Mutating a nanobody against a Clostridium CheW-like domain

The nanobody covered a surface of this Clostridium CheW-like domain-containing protein built mainly from beta strands, with a helical residue and some loop residues alongside. Hydrophobic side chains lay there among lysines and glutamates. Nothing here was measured: every structure was modelled, and every effect on binding was judged from the computed interface.

Target sequence: MVEEQFVVFHLGKEEYAVQISQVKEIINYTEPTRMPASTDGMLGVINLRGKIVSIIDLGEKIGTGSQKELKDKKIIIIDNGNESYGVIVDEVTEVIKLNKEHIEKVDSQIIKGNKYITGIAKKENRLMIIIDLNLLTGEDVL

Starting nanobody: DVQLVESGGGLVQPGGSLRLSCAASESTFSSHNMAWYRQGPGEQRELVAVISSEGVTIYADSVKGRFTISRDNAKNMVYLLMSNLRPEDTAVYYCNRFPGSPWGQGTQVTVSS

Here is the predicted structure of the unmutated complex.
Amino acid sequence: MVEEQFVVFHLGKEEYAVQISQVKEIINYTEPTRMPASTDGMLGVINLRGKIVSIIDLGEKIGTGSQKELKDKKIIIIDNGNESYGVIVDEVTEVIKLNKEHIEKVDSQIIKGNKYITGIAKKENRLMIIIDLNLLTGEDVL
Amino acid sequence: DVQLVESGGGLVQPGGSLRLSCAASESTFSSHNMAWYRQGPGEQRELVAVISSEGVTIYADSVKGRFTISRDNAKNMVYLLMSNLRPEDTAVYYCNRFPGSPWGQGTQVTVSS
Repeated sequence: MVEEQFVVFHLGKEEYAVQISQVKEIINYTEPTRMPASTDGMLGVINLRGKIVSIIDLGEKIGTGSQKELKDKKIIIIDNGNESYGVIVDEVTEVIKLNKEHIEKVDSQIIKGNKYITGIAKKENRLMIIIDLNLLTGEDVL
Repeated sequence: DVQLVESGGGLVQPGGSLRLSCAASESTFSSHNMAWYRQGPGEQRELVAVISSEGVTIYADSVKGRFTISRDNAKNMVYLLMSNLRPEDTAVYYCNRFPGSPWGQGTQVTVSS
């Protein structure tokens, strides 16, 4: 059985997991330069080694509350082939191996139109929400 | 043009310890997340641990609490301290940027009684 590695992170009280192949980098929170933006959750941009990366508050985008101070949060950098994005998360905790037996796929329309959620993983008394961050588009950032 | 040299592997009994070292070029090392990977016989290469340039660490759940990744930014060195080794830790261990490519020769760790 093929196992894939997922990065586990937190938003509020819940655990999320993203395929490790989507993750370009994990950094400490860096205050974004504010930009005029029309989309919810867009905070601004950072300069990451000469590359401008748009920063999204994932908790705001998905509609979850966060109690953690921004300075203690993490940013996951993704590259979806067209653009690089950074998503703010409360914490990144570990990498876990999951296979198809751990994951029940879900229709994203059923989860209140949240198109980024693709499944639910259950392993060793943990429940993790599977998220596809490659589904972020320019429309989600602008 | 990426240069990485892994060392420190060997044969060790279960419960033992080893410290792996990785010397990296400045262009590979500077400002990047660095990682250790491993590949067991007939298995896919898997991530073991990551350390950011600022010292944030993340581990595979299978090694959490037993392995410690560290880095020396002044020397462009990355280390993996492995303790309480088990036979399932037997693998070729590779150092690289996260995410990494291309791969070096790695260093063999064998845990056998």

Positions are numbered sequentially along each chain, without an antibody numbering scheme. Each candidate was made from the best design so far and compared with it.

1. Our calculations indicated that I to G at position 58, in CDR2, strongly disfavored complex formation. The isoleucine had rested against target I26, V92 and E94, whereas the glycine candidate had no reliable docking arrangement. Removing the side chain probably left that partly hydrophobic patch unfilled.

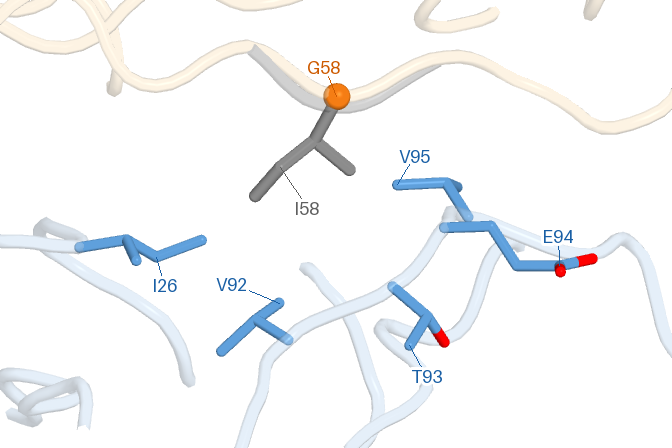
I to G at position 58, overlaid on the earlier pose, with the old side chain gray, the new residue orange and target I26 and V92 to V95 blue. Throughout, dashed lines are the polar contacts of just the one model drawn; only those that persist from model to model count as bonds in the text.

2. According to the prediction, the candidate with F to T at position 98, in CDR3, bound far worse than the best design so far. The phenylalanine had lain against target I20 and V23. Small, polar threonine gave no dependable pose, presumably because it could not cover those greasy side chains.

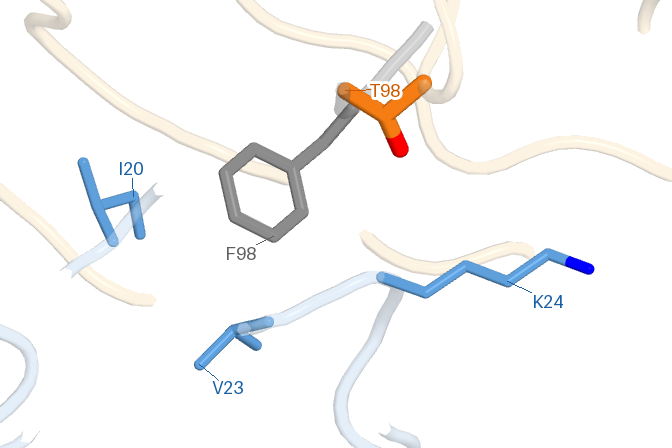
F to T at position 98, with target I20, V23 and K24.

3. The binder carrying F to Y at position 98 was predicted to underperform by a wide margin. Tyrosine kept the ring that had met target I20 and V23, yet the model could not place the binder with confidence. The added hydroxyl may have been too bulky or polar for the site.

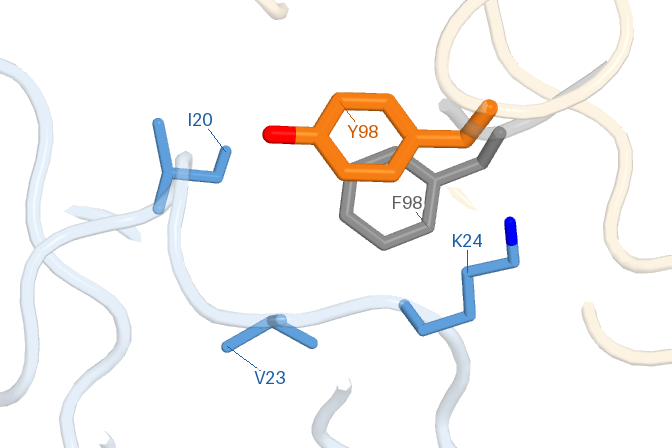
F to Y at position 98, overlaid on the earlier pose, with target I20, V23 and K24.

4. In the calculations, Y to I at position 59, in CDR2, greatly weakened complex formation. The tyrosine had formed a backbone-to-backbone hydrogen bond with target V95, and the candidate lacked a trustworthy pose. Isoleucine has the same backbone groups, so that contact did not explain the result.

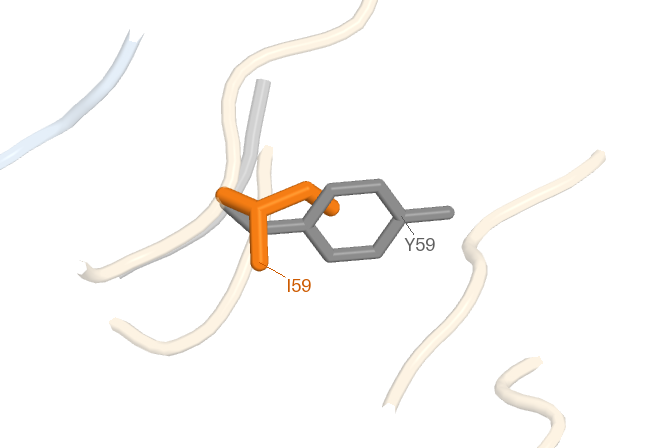
Y to I at position 59, with no target residue near enough to draw.

5. The candidate with F to A at position 98 was predicted to bind far worse. No convincing complex emerged, plausibly because a methyl group could not replace the ring against target I20 and V23.

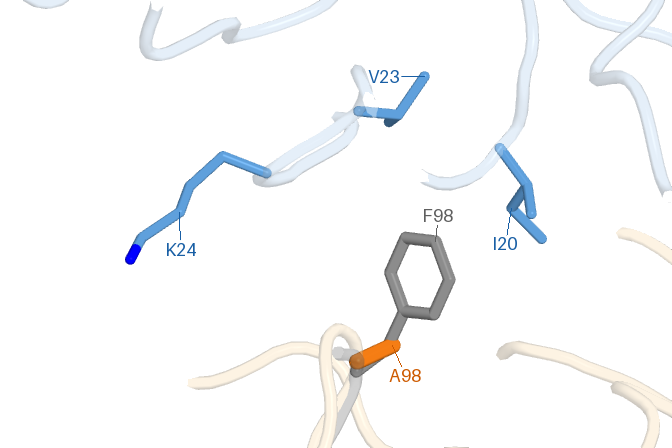
F to A at position 98, overlaid on the earlier pose, with target I20, V23 and K24.

6. With S to V at position 52, in CDR2, the binder roughly matched the best design so far in predicted binding. Serine had only grazed target I26, while valine packed against it. The added hydrophobic contact brought no clear benefit, and serine was kept.

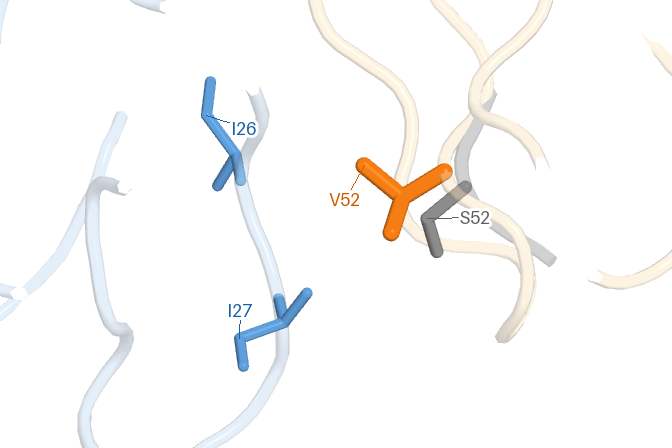
S to V at position 52, with target I26 and I27.

7. Our calculations indicated that Y to M at position 59 strongly disfavored binding. The pose again became uncertain, although methionine could in principle make the same backbone bond to target V95. Since both branched and flexible replacements fared badly, the tyrosine may have supported the nanobody's own local structure.

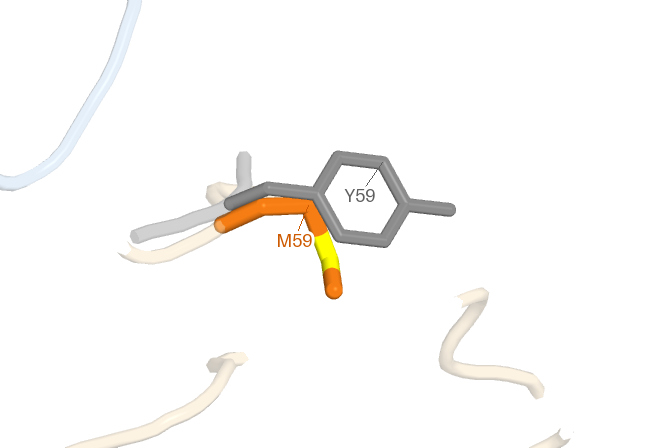
Y to M at position 59, with no target residue near enough to draw.

8. According to the prediction, N to Y at position 33, in CDR1, made binding much worse. The asparagine had hydrogen-bonded to the backbone of target I26, and the tyrosine candidate found no reliable placement. A large ring probably did not fit so near the target's main chain.

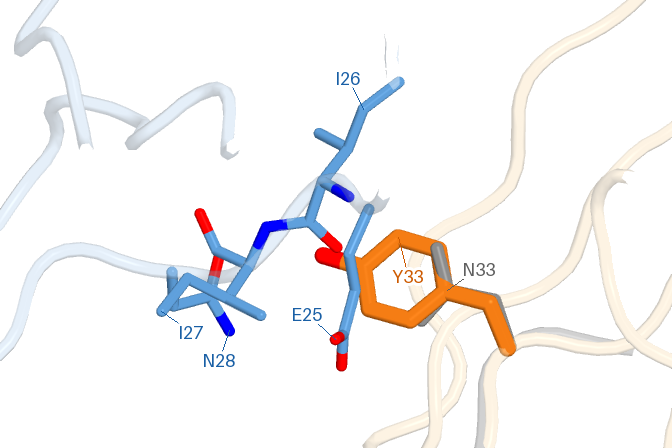
N to Y at position 33, overlaid on the earlier pose, with target E25 to N28.

9. The binder carrying V to I at position 56, in CDR2, was predicted to outperform the best design so far by a wide margin. Valine had leaned on target K74; isoleucine kept that contact and also reached I27 and N28. Its extra carbon apparently filled spare room while preserving the branched shape. This mutation was carried forward.

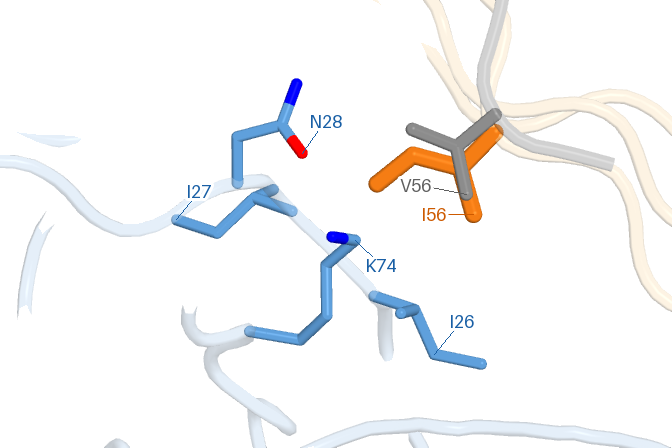
V to I at position 56, with target I26, I27, N28 and K74.

10. Computationally, I to Y at position 58 strongly disfavored the complex. Isoleucine's packing on target I26, V92 and E94 gave way to an uncertain pose. Together with the glycine result, this suggested a space that needed filling but could not take a long, rigid ring.

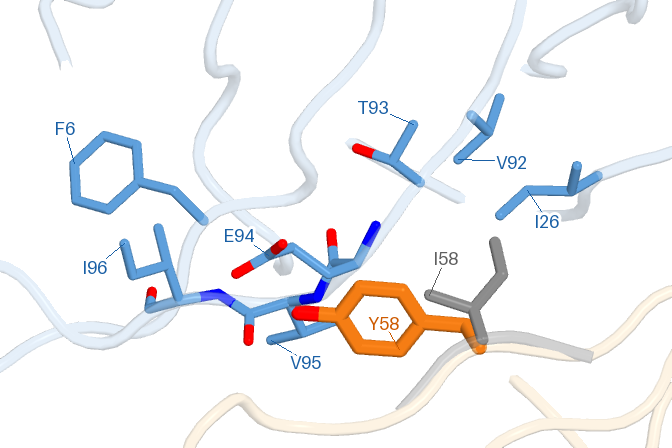
I to Y at position 58, overlaid on the earlier pose, with target F6, I26 and V92 to I96.

11. The candidate with F to I at position 98 was predicted to bind far worse. Isoleucine gave up the packing on target I20 and V23 and merely brushed K24. The binder also lost N33's hydrogen bond to target I26, D61's salt bridge to target K123 and P99's packing on target K24. New contacts from binder E54 to target I27 and binder K64 to the target T93 backbone evidently did not compensate.

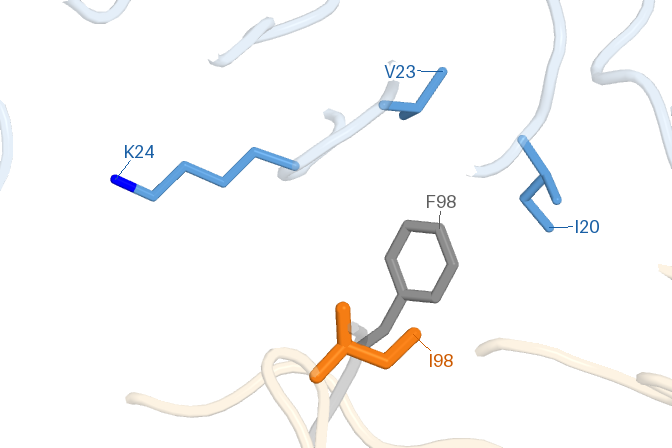
F to I at position 98, with target I20, V23 and K24.

12. With F to L at position 98, the binder underperformed in predicted binding, though less severely. Leucine only skimmed target I20 and K24. Binder N33 and I58 lost their contacts with target I26, while I58 picked up target T93. Leucine perhaps came nearer to mimicking phenylalanine's reach, but lacked its broad, flat face.

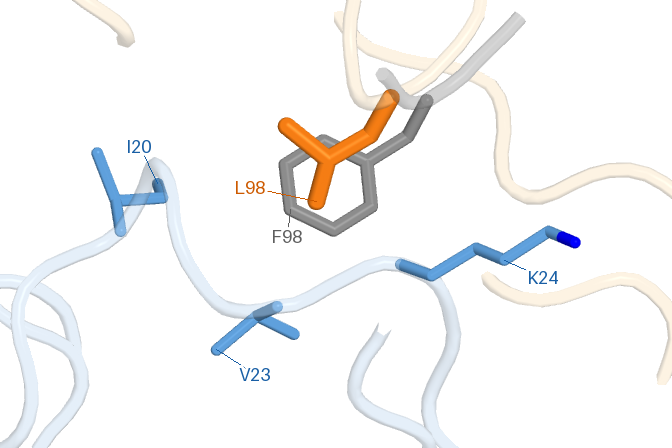
F to L at position 98, with target I20, V23 and K24.

13. Our calculations indicated that E to H at position 54, in CDR2, disfavored complex formation. Glutamate had hydrogen-bonded to the backbone and side chain of target N28, whereas histidine made only glancing contact with target E25, I27 and R49. The ring may have sat awkwardly there. Binder D61 no longer lay near the like charge of target E94, but the candidate still fell short.

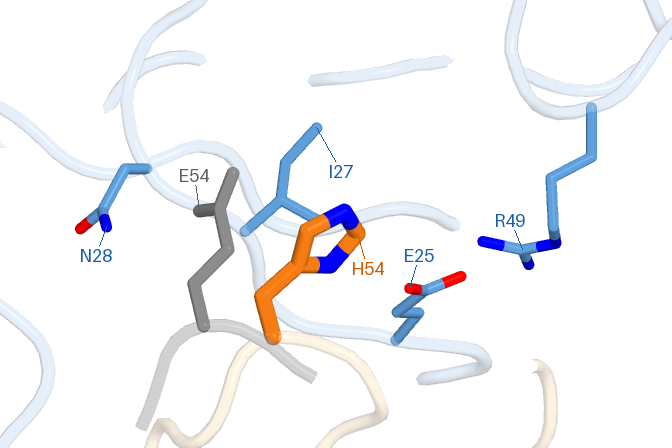
E to H at position 54, with target E25, I27, N28 and R49.

14. According to the prediction, the candidate with F to V at position 98 bound far worse. Valine scarcely reached target K24, the packing on I20 and V23 disappeared, and binder N33 lost its bond to the target I26 backbone. Hydrophobicity alone seemed insufficient at this position.

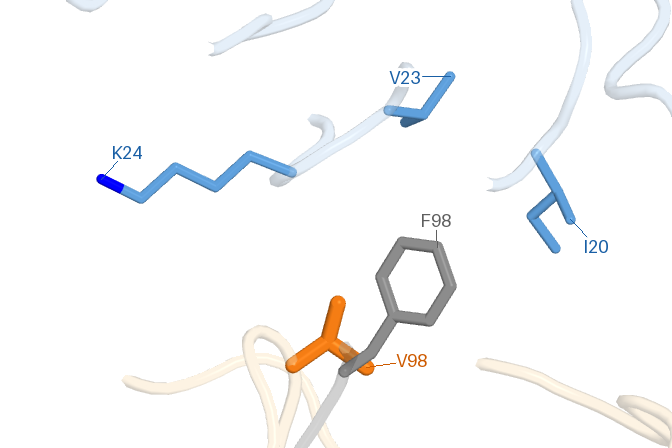
F to V at position 98, with target I20, V23 and K24.

15. The binder carrying I to L at position 58 was predicted to outperform the best design so far. Leucine left target I26, kept V92 and E94, and added V7, T93 and V95. Branching farther from the backbone probably suited this strand surface better. Binder N33 switched its hydrogen bond from the backbone of target I26 to that of K24, binder K64 bonded to the target T93 backbone, and binder D61 lost its salt bridge to target K123. The mutation was kept.

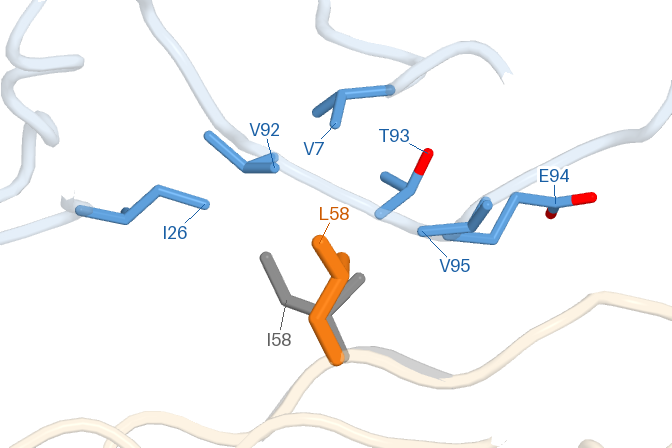
I to L at position 58, with target V7, I26 and V92 to V95.

16. In the calculations, E to S at position 54 favored complex formation. Glutamate's bond to the target N28 backbone vanished, and serine made no lasting contact. Binder N33 lost its bond to target K24, while binder D61 was no longer near the negative charge of target E94. These contacts did not clearly explain the gain. Given the histidine result, small size may have mattered more than hydrogen bonding. Serine was carried forward.

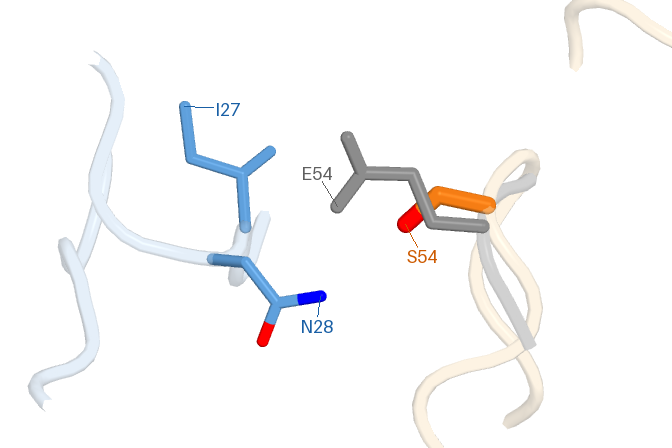
E to S at position 54, with target I27 and N28.

17. The candidate with L to N at position 58 was predicted to bind far worse. Leucine had covered target V7 and V92 to V95, but asparagine yielded no credible pose. The two are similar in shape, so the polar amide was the likely problem on this valine-rich patch.

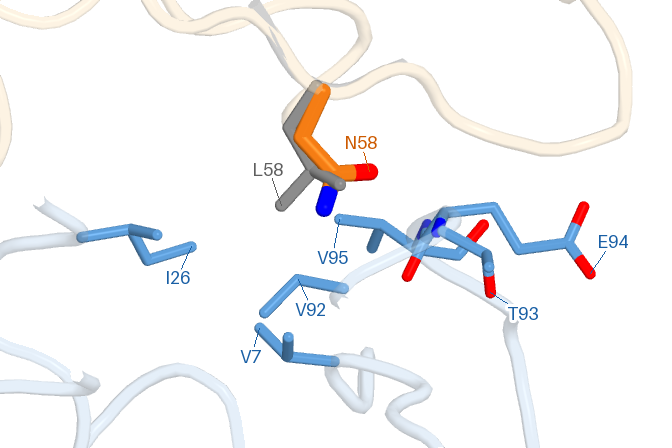
L to N at position 58, overlaid on the earlier pose, with target V7, I26 and V92 to V95.

18. With S to V at position 31, in CDR1, the binder about equalled the best design so far in predicted binding. Both residues made only marginal contact with target R49, suggesting a peripheral position. Serine stayed.

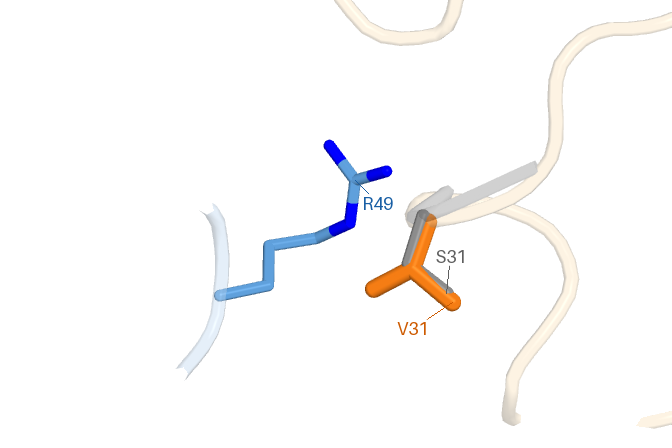
S to V at position 31, with target R49.

The best design overall was candidate 16, combining V to I at position 56, I to L at position 58 and E to S at position 54. It had a confidently modelled interface and was predicted to bind far better than the starting nanobody.

Final nanobody: DVQLVESGGGLVQPGGSLRLSCAASESTFSSHNMAWYRQGPGEQRELVAVISSSGITLYADSVKGRFTISRDNAKNMVYLLMSNLRPEDTAVYYCNRFPGSPWGQGTQVTVSS

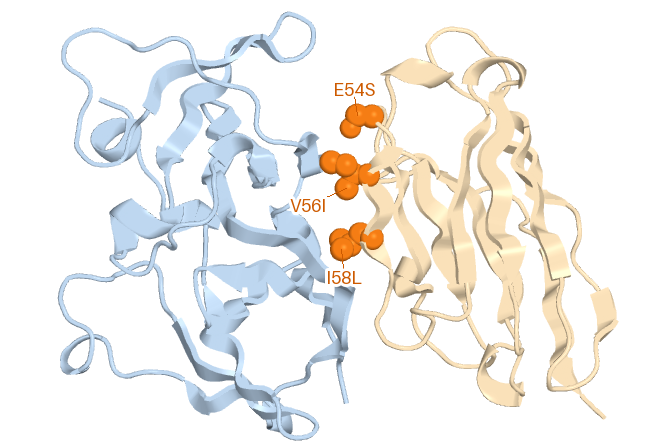
The final complex, with the target pale blue, the binder pale orange and the mutated side chains as orange spheres.

Against this target, the predictions favored closely fitted hydrophobic side chains: binder I56 against target I26 to N28 and K74, binder L58 against target V7 and V92 to V95, and binder F98 against target I20 and K24. They also favored keeping binder Y59, whose backbone paired with target V95, and a small serine at binder position 54. In the framework, binder E46 formed a salt bridge with target K97, L47 packed on target I20 and V95, and D61 bonded to the target V95 backbone, though none was mutated to test its importance.

The predictions disfavored every tested replacement of binder F98 or Y59, as well as glycine, tyrosine or asparagine at position 58, tyrosine at 33 and histidine at 54. Valine at 31 or 52 offered no clear computed gain.